Designing an antibody Fv against a HicB-like antitoxin

The target is a HicB-like antitoxin domain-containing protein from Rhodospirillales: MNYTYAVVIETDDLGGFSAFFPDLPGCVGAGDSVEACFQDALDALALHLAGMIEDGDSLPAPTPLSDVEVDPDIQVAAILLASVPVTGRTMRVNITMDATLVAAIDGVTSNRSAWLADAALRALRSNR

The starting Fv, numbered sequentially along each chain, is: VH: EVQLQQSGPELVKPGASVKISCKASGYTFTSHYMNWVKQSHGKNLEWIGLINPYSGNARYNQKFKGKATLTVDKSSRTAYMELLSLTSEDSAVYYCARNTVRYNALDVWGAGTTVTVSS VL: DIQMTQTTSSLSASLGDRVTISCRASQDIRKNLHWYQQKPDGTVNLLIFYTDKLHSGVPSRFSGSGSGTDYSLTISNLEQEDIATYFCQQARSHPFTFGGGTKLEIK

The two are predicted to dock like this:
Amino acid sequence: MNYTYAVVIETDDLGGFSAFFPDLPGCVGAGDSVEACFQDALDALALHLAGMIEDGDSLPAPTPLSDVEVDPDIQVAAILLASVPVTGRTMRVNITMDATLVAAIDGVTSNRSAWLADAALRALRSNR
Amino acid sequence: EVQLQQSGPELVKPGASVKISCKASGYTFTSHYMNWVKQSHGKNLEWIGLINPYSGNARYNQKFKGKATLTVDKSSRTAYMELLSLTSEDSAVYYCARNTVRYNALDVWGAGTTVTVSS
Amino acid sequence: DIQMTQTTSSLSASLGDRVTISCRASQDIRKNLHWYQQKPDGTVNLLIFYTDKLHSGVPSRFSGSGSGTDYSLTISNLEQEDIATYFCQQARSHPFTFGGGTKLEIK
């Protein structure tokens, strides 16, 4: 499932960037550029949401981008929407696939299910 | 039980490189960032960087760019740090430490690997 | 980089005492502060995360507080096993940075 939250990217006095999520205390990112900081924030968001789901915590309702208010002392570089796929607990899934493709997968892994799950997550992260 | 087992002590000459390991057990290796921390003379702790074991992407403290290289091997559940062009200033204890999934705390630490650079 | 300062480098106290260790950040870290205990043998344990959250298995005599730039670790009813060096660490932004440590000895 994809989850979307606003992220605030701020400048620091040392020429770097930090990211925080107004709706998700403790979810932070950093980088040497806005783009690097945003990518770090996406990784942090995915892990933070997965941890909340695993802990049984309710996910907060996202604040719409237009409603995000930032402390005037913060030097804002950008306010962006961060959207990530989050996988929860494993569940058993039955699928049908081309037998030649299954054989090719088995040729590169000893764990078909783990390989397929990893491939699916990578495809979701490529932002189509 | 969650454990991080680090490789043994290293005695190396200046100008050489060293690669130390951190083998994880008792948890899903790809679900937690792995951090590396340097401790000089039993006192100062410095964060070297972290690696996402799922993607293999690493982030470094600027101070250690060009000095340290972080990698993982998912199949053996092992994280590695390579230190290049060693000098006496690199003599320290190096820890691996697991990131919590929330709040970015370091909840499990290895026992440390002592690196001694001698002339 | 965010600098973390622990002005007290060593403390000496008696069994049963209550001690407070201070940590100051060079800028607002929005409670993204963790406390670690390093035993004399080098073993490092997480004690407190996100200012005041007690890590699993840590005795309740450890507590944390603070906000903005000023944070504290309080140890009540000191025990012999509390002989250690205590470090604060900010996790607000990369690079993560540590305080210089406060060594606690029991006299």

All structures here are modeled, so every effect on binding is a prediction rather than a measurement.

Variant 1. With the starting design as our reference, we change heavy-chain serine 55 to glutamate, heavy-chain arginine 102 to histidine and light-chain arginine 92 to tryptophan. Ser55 has no lasting contact. Arg102, in CDR-H3, lies against the target's His48, Gly51 and Met52 and forms salt bridges with Asp55 and Asp57. Arg92, in CDR-L3, pairs with target Glu10 and rests on Phe20. With these substitutions, the binder is predicted to hold the target far less firmly. It cannot be placed reliably, perhaps because we have stripped positive charge from an interface with an acidic surface.

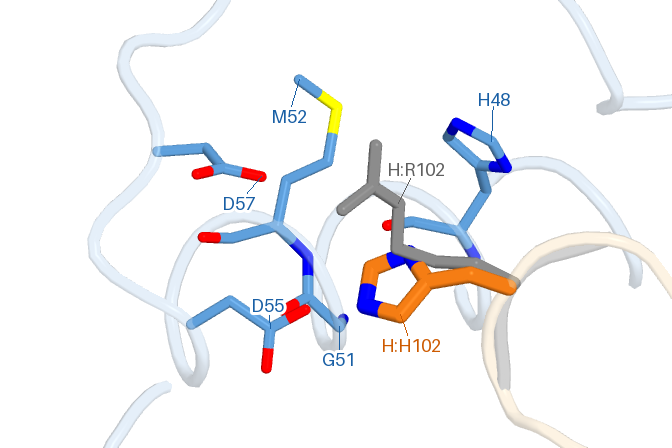
Heavy-chain arginine 102 to histidine, overlaid on the reference pose near target His48, Asp55 and Asp57, with the old side chain gray, the new one orange and target residues blue. Here and below, any dashes link polar atoms that lie close in one sampled model; the text counts only contacts that most of the models share.

Variant 2. Next come heavy-chain asparagine 104 to aspartate, light-chain arginine 30 to tyrosine and light-chain arginine 92 to asparagine. Asn104 grazes target Gly26 and Val28, Arg30 in CDR-L1 leans on Ile74, and Arg92 pairs with Glu10. Predicted affinity after these substitutions is greatly reduced. No dependable pose emerges. Each change makes the binder more negative, which may suit this target poorly.

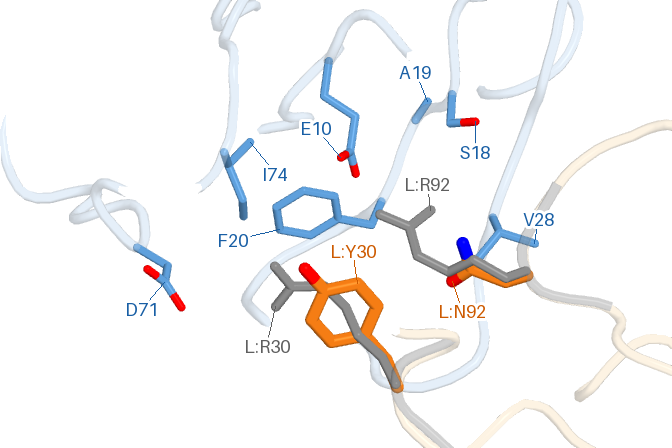
Light-chain arginine 30 to tyrosine and arginine 92 to asparagine, overlaid on the reference pose near target Glu10, Phe20 and Ile74.

Variant 3. Now take heavy-chain arginine 102 to tyrosine and light-chain arginine 30 to proline. The former reaches target Asp55 and Asp57, and the latter touches Ile74. When you put these into the binder, computed affinity falls sharply. The binding position is uncertain. Tyrosine cannot form salt bridges, and proline may distort CDR-L1, so either could be responsible.

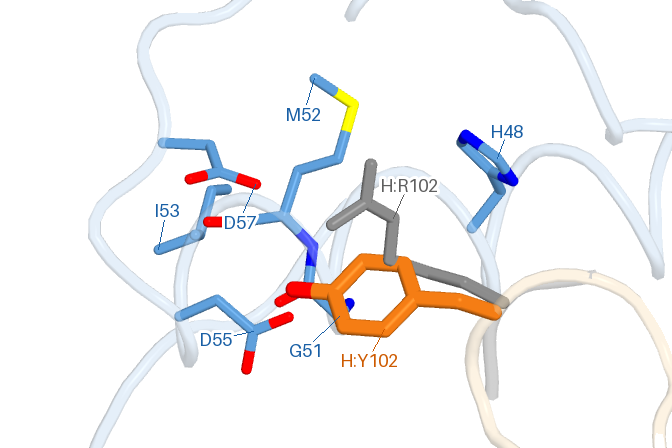
Heavy-chain arginine 102 to tyrosine, overlaid on the reference pose near target Met52, Asp55 and Asp57.

Variant 4. We change heavy-chain arginine 102 to glycine and light-chain asparagine 32 to arginine. Arg102 lies along the target helix at His48 to Met52, while Asn32 only brushes Gly26 and Val28. This variant's modeled binding is much weaker than that of the reference. We get no trustworthy complex, although net charge is preserved, which suggests that the placement of a charge matters too.

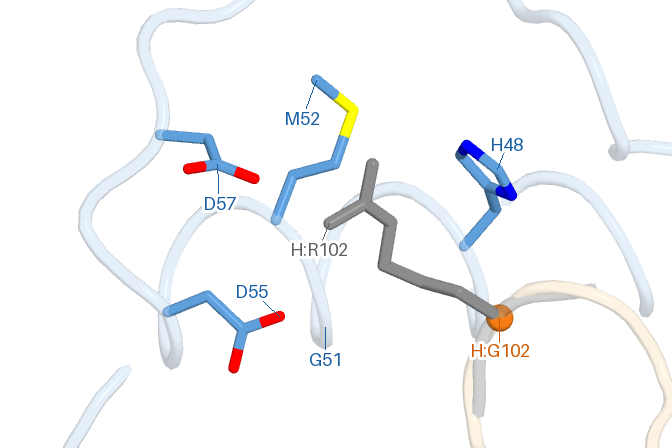
Heavy-chain arginine 102 to glycine, overlaid on the reference pose near target His48, Met52 and Asp55.

Variant 5. Here we try heavy-chain tyrosine 33 to phenylalanine and tyrosine 54 to serine. Tyr33, in CDR-H1, sits against target Leu47. Tyr54, in CDR-H2, touches Asp118 and Leu121 and hydrogen-bonds to Asp118. With this pair, the binder is expected to hold the target less firmly. Its pose is unresolved. The loss of the hydroxyl at 33 or the ring at 54 might explain this, but we cannot separate them.

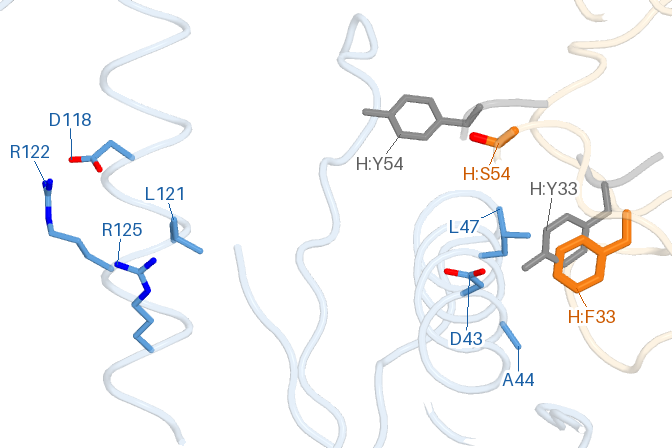
Heavy-chain tyrosine 33 to phenylalanine and tyrosine 54 to serine, near target Leu47, Asp118 and Leu121.

Variant 6. The substitutions are heavy-chain serine 31 to arginine and light-chain tyrosine 50 to arginine. Ser31 skims target Leu47, and Tyr50, in CDR-L2, rests on Pro25. Computed affinity after these changes is reduced. The model offers no reliable placement. Both old residues face nonpolar side chains, where added positive charge may have little to offer.

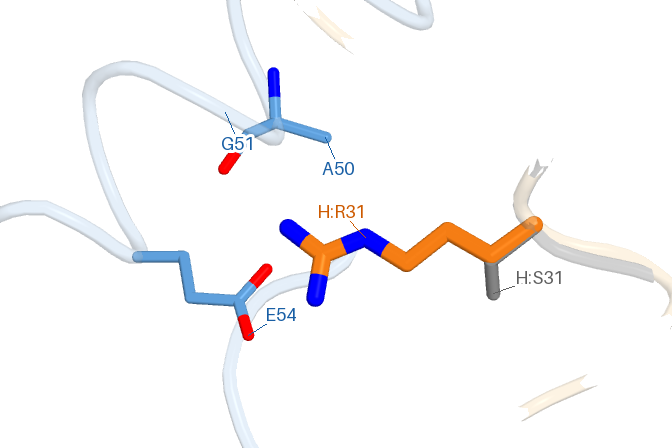
Heavy-chain serine 31 to arginine, overlaid on the reference pose near target Ala50, Gly51 and Glu54.

Variant 7. Consider heavy-chain valine 101 to arginine and light-chain serine 93 to histidine. Val101 touches target Gly51, while Ser93 just reaches Ser18 and Ala30. When you put these into the binder, predicted affinity rises, and this becomes our reference. Arg101 lies against target Leu47 and forms a salt bridge with Glu54. His93 contacts Glu10 and hydrogen-bonds to Ser18. Both longer side chains find polar partners, which probably helps. The pose also shifts: heavy-chain Tyr33 gains a hydrogen bond to target Asp40, and heavy-chain Arg59 leaves Asp40 for Ala30 and Gly31.

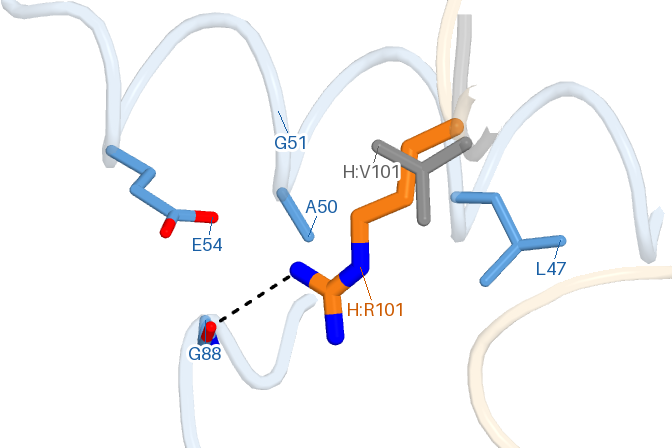
Heavy-chain valine 101 to arginine, near target Leu47, Gly51 and Glu54.

Variant 8. We change heavy-chain tyrosine 54 to methionine and arginine 102 to threonine. In the current reference, Tyr54 has no persistent contact, while Arg102 still pairs with target Asp55 and Asp57. This variant's predicted binding is far weaker than that of the reference. No convincing pose is found. Since only Arg102 was engaged, its replacement is the likelier cause.

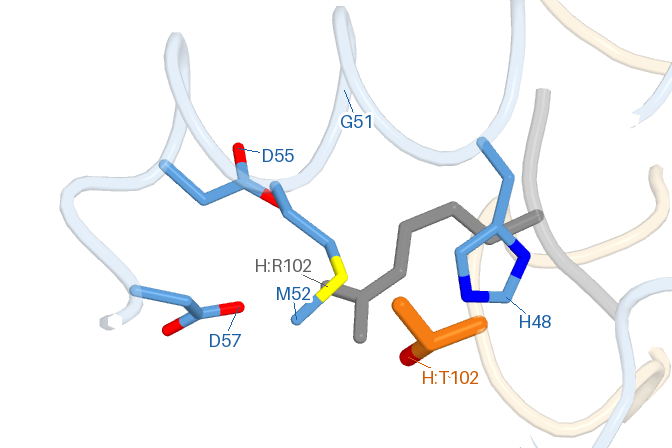
Heavy-chain arginine 102 to threonine, near target His48, Met52, Asp55 and Asp57.

Variant 9. Next are heavy-chain serine 31 to asparagine and light-chain asparagine 32 to lysine. Ser31 makes glancing contact with target Leu47, as Asn32 does with Gly26 and Val28. With these substitutions, the binder is modeled as holding the target much less firmly. Its placement is uncertain, and such faint contacts do not explain the loss. As in variants 4 and 6, there may be too little room for larger residues.

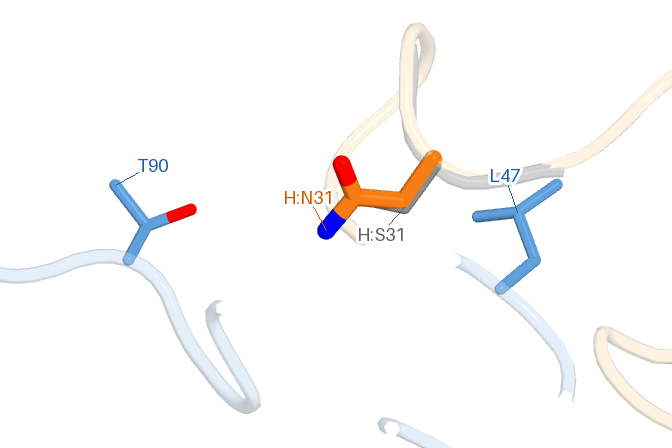
Heavy-chain serine 31 to asparagine, overlaid on the reference pose near target Leu47 and Thr90.

Variant 10. Now we try heavy-chain tyrosine 54 to arginine and tyrosine 103 to phenylalanine. Tyr54 is unengaged, while Tyr103 covers target Pro25 and Gly26 and shares a backbone hydrogen bond with Gly26. Predicted affinity after these changes is about unchanged, so we keep the reference. Arg54 forms a salt bridge with target Asp43, but Phe103 retains only the packing against Gly26, and heavy-chain Tyr33 loses its bond to Asp40. The gain and losses may cancel.

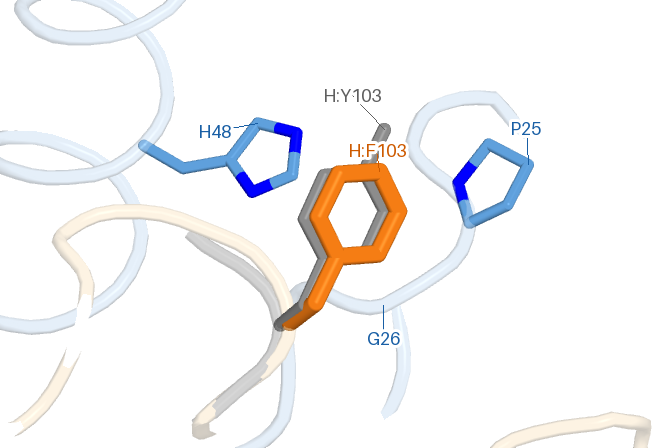
Heavy-chain tyrosine 103 to phenylalanine, near target Pro25, Gly26 and His48.

Variant 11. Take heavy-chain arginine 102 to aspartate and light-chain arginine 92 to leucine. These arginines pair with target Asp55 and Asp57, and with Glu10, respectively. When you put these substitutions into the binder, computed affinity roughly holds, and the reference stays. Asp102 only grazes target Pro25, Gly26 and His48, and Leu92 has no stable contact. The binder shifts, however. Heavy-chain Thr28 hydrogen-bonds to target Glu54 and Asn52 to the Asp43 backbone, while Tyr33 trades Asp40 for Ala44, and Arg59 loses Gly31 and Asp32. The new pose may compensate, so neither arginine appears indispensable.

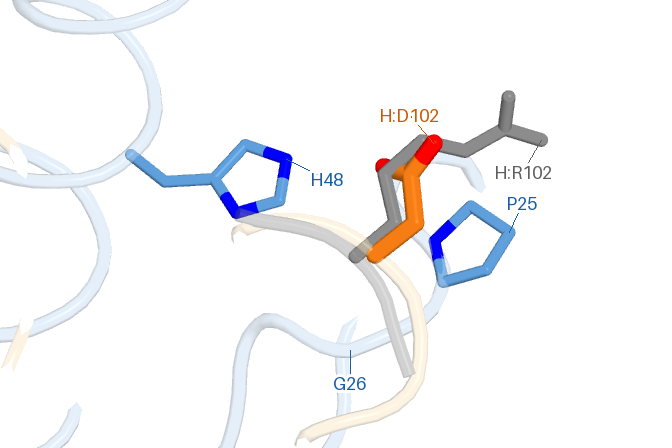
Heavy-chain arginine 102 to aspartate, with the old binder overlaid on the new pose, near target Pro25, Gly26 and His48.

Variant 12. We change heavy-chain asparagine 52 to lysine, heavy-chain arginine 59 to lysine and light-chain histidine 94 to isoleucine. In CDR-H2, Asn52 hydrogen-bonds to target Asp43, while Arg59 touches Ala30 and Gly31 and pairs with Asp32. His94 rests on Ala30. This variant's predicted binding is far stronger than that of the reference, which it replaces. Lys52 forms salt bridges with target Asp40 and Asp43, Lys59 also pairs with Asp40, and Ile94 stays against Ala30. Matching this acidic patch plausibly outweighs what is lost: heavy-chain Tyr33's bond to Asp40, and heavy-chain Tyr103's Pro25 contact and backbone bond to Gly26. No single substitution can take the credit.

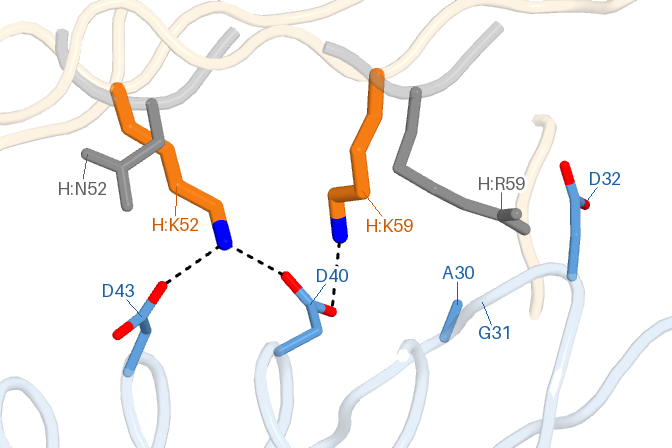
Heavy-chain arginine 59 to lysine and asparagine 52 to lysine, near target Asp32, Asp40 and Asp43.

Variant 13. Here we have heavy-chain arginine 101 to threonine and arginine 102 to histidine. Together the arginines cover target Leu47, His48, Gly51 and Met52 and pair with Glu54, Asp55 and Asp57. With these substitutions, the binder is predicted to hold the target far less firmly. No reliable pose remains. Presumably the shorter, largely neutral side chains cannot replace those interactions, and no compensating shift is evident.

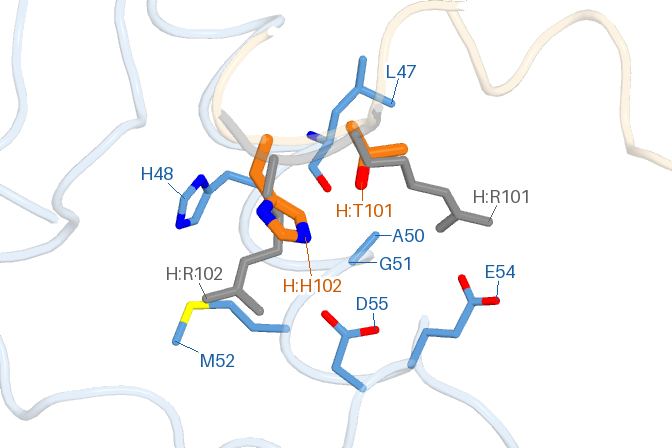
Heavy-chain arginine 101 to threonine and arginine 102 to histidine, overlaid on the reference pose near target Leu47, Glu54 and Asp55.

Variant 14. We try heavy-chain tyrosine 33 to phenylalanine, lysine 52 to tyrosine and asparagine 104 to isoleucine. Tyr33 touches target Leu47, Lys52 bridges Asp40 and Asp43, and Asn104 brushes Gly26 and Val28. Modeled affinity after these changes is greatly reduced. The complex is poorly defined. Losing the lysine's charge is a plausible cause, though the other positions also changed in earlier variants with weaker predicted binding.

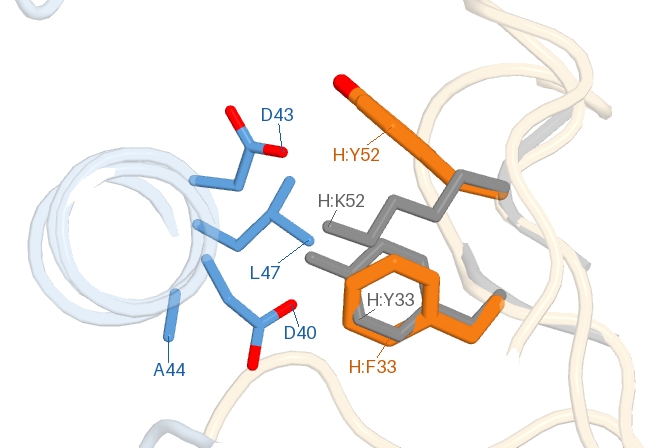
Heavy-chain lysine 52 to tyrosine and tyrosine 33 to phenylalanine, overlaid on the reference pose near target Asp40, Asp43 and Leu47.

Variant 15. We change heavy-chain leucine 106 to methionine and light-chain isoleucine 94 to tyrosine. Leu106 has no consistent target contact, and Ile94 sits on Ala30. When you put these into the binder, predicted affinity rises, and we carry both forward. Met106 remains unengaged, while Tyr94 spreads across target Gly29 and Ala30. Heavy-chain Lys59 and Asn104 gain hydrogen bonds to the backbones of Ala30 and Gly26, respectively. Heavy-chain Tyr103 regains Pro25, although light-chain Tyr50 loses Gly26. A broad ring probably suits this strand of small residues, but Met106 could contribute indirectly.

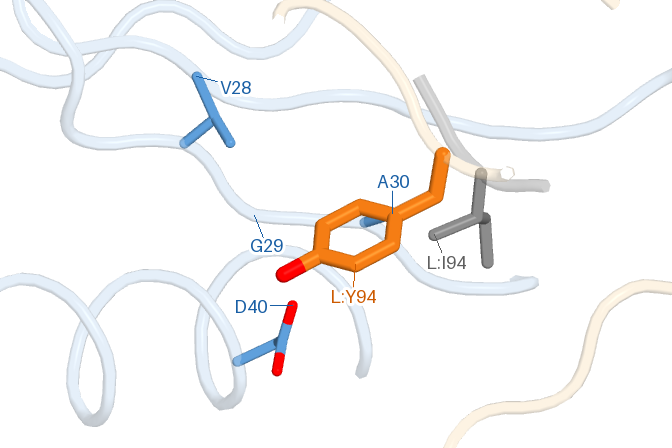
Light-chain isoleucine 94 to tyrosine, near target Gly29 and Ala30.

Variant 15 is the best design overall, with a confidently modeled interface and far stronger predicted binding than the start. It carries heavy-chain Lys52, Lys59, Arg101 and Met106, and light-chain His93 and Tyr94.

Its sequence is: VH: EVQLQQSGPELVKPGASVKISCKASGYTFTSHYMNWVKQSHGKNLEWIGLIKPYSGNAKYNQKFKGKATLTVDKSSRTAYMELLSLTSEDSAVYYCARNTRRYNAMDVWGAGTTVTVSS VL: DIQMTQTTSSLSASLGDRVTISCRASQDIRKNLHWYQQKPDGTVNLLIFYTDKLHSGVPSRFSGSGSGTDYSLTISNLEQEDIATYFCQQARHYPFTFGGGTKLEIK

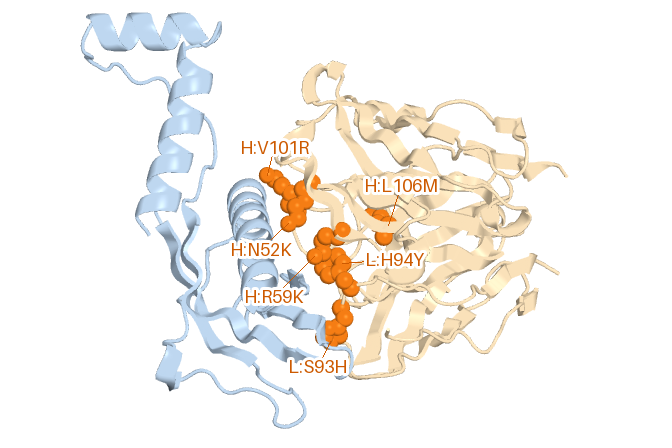
The final complex, with the target pale blue, the binder pale orange and side chains that differ from the start as orange spheres.

So what does this target want? The predictions favor long, positive side chains placed at its acidic residues. On the heavy chain, that means lysines at 52 and 59 for target Asp40 and Asp43, and arginines at 101 and 102 for Glu54, Asp55 and Asp57. On the light chain, Arg92 meets target Glu10, and Arg30 now pairs with Asp71.

Between these charges, the predictions favor aromatic rings on small or nonpolar residues: heavy-chain Tyr33 on target Leu47, heavy-chain Tyr103 and light-chain Tyr50 around Pro25, and light-chain Tyr94 on Gly29 and Ala30. Light-chain His93 and heavy-chain Asn104 supply hydrogen bonds to target Ser18 and Gly26.

They disfavor enlarging heavy-chain Ser31, or adding positive charge at light-chain 32 or 50. Replacing heavy-chain Arg102 or light-chain Arg92 is risky, tolerated only in the variant that shifted its pose. Because substitutions always came in groups, these preferences remain inferences.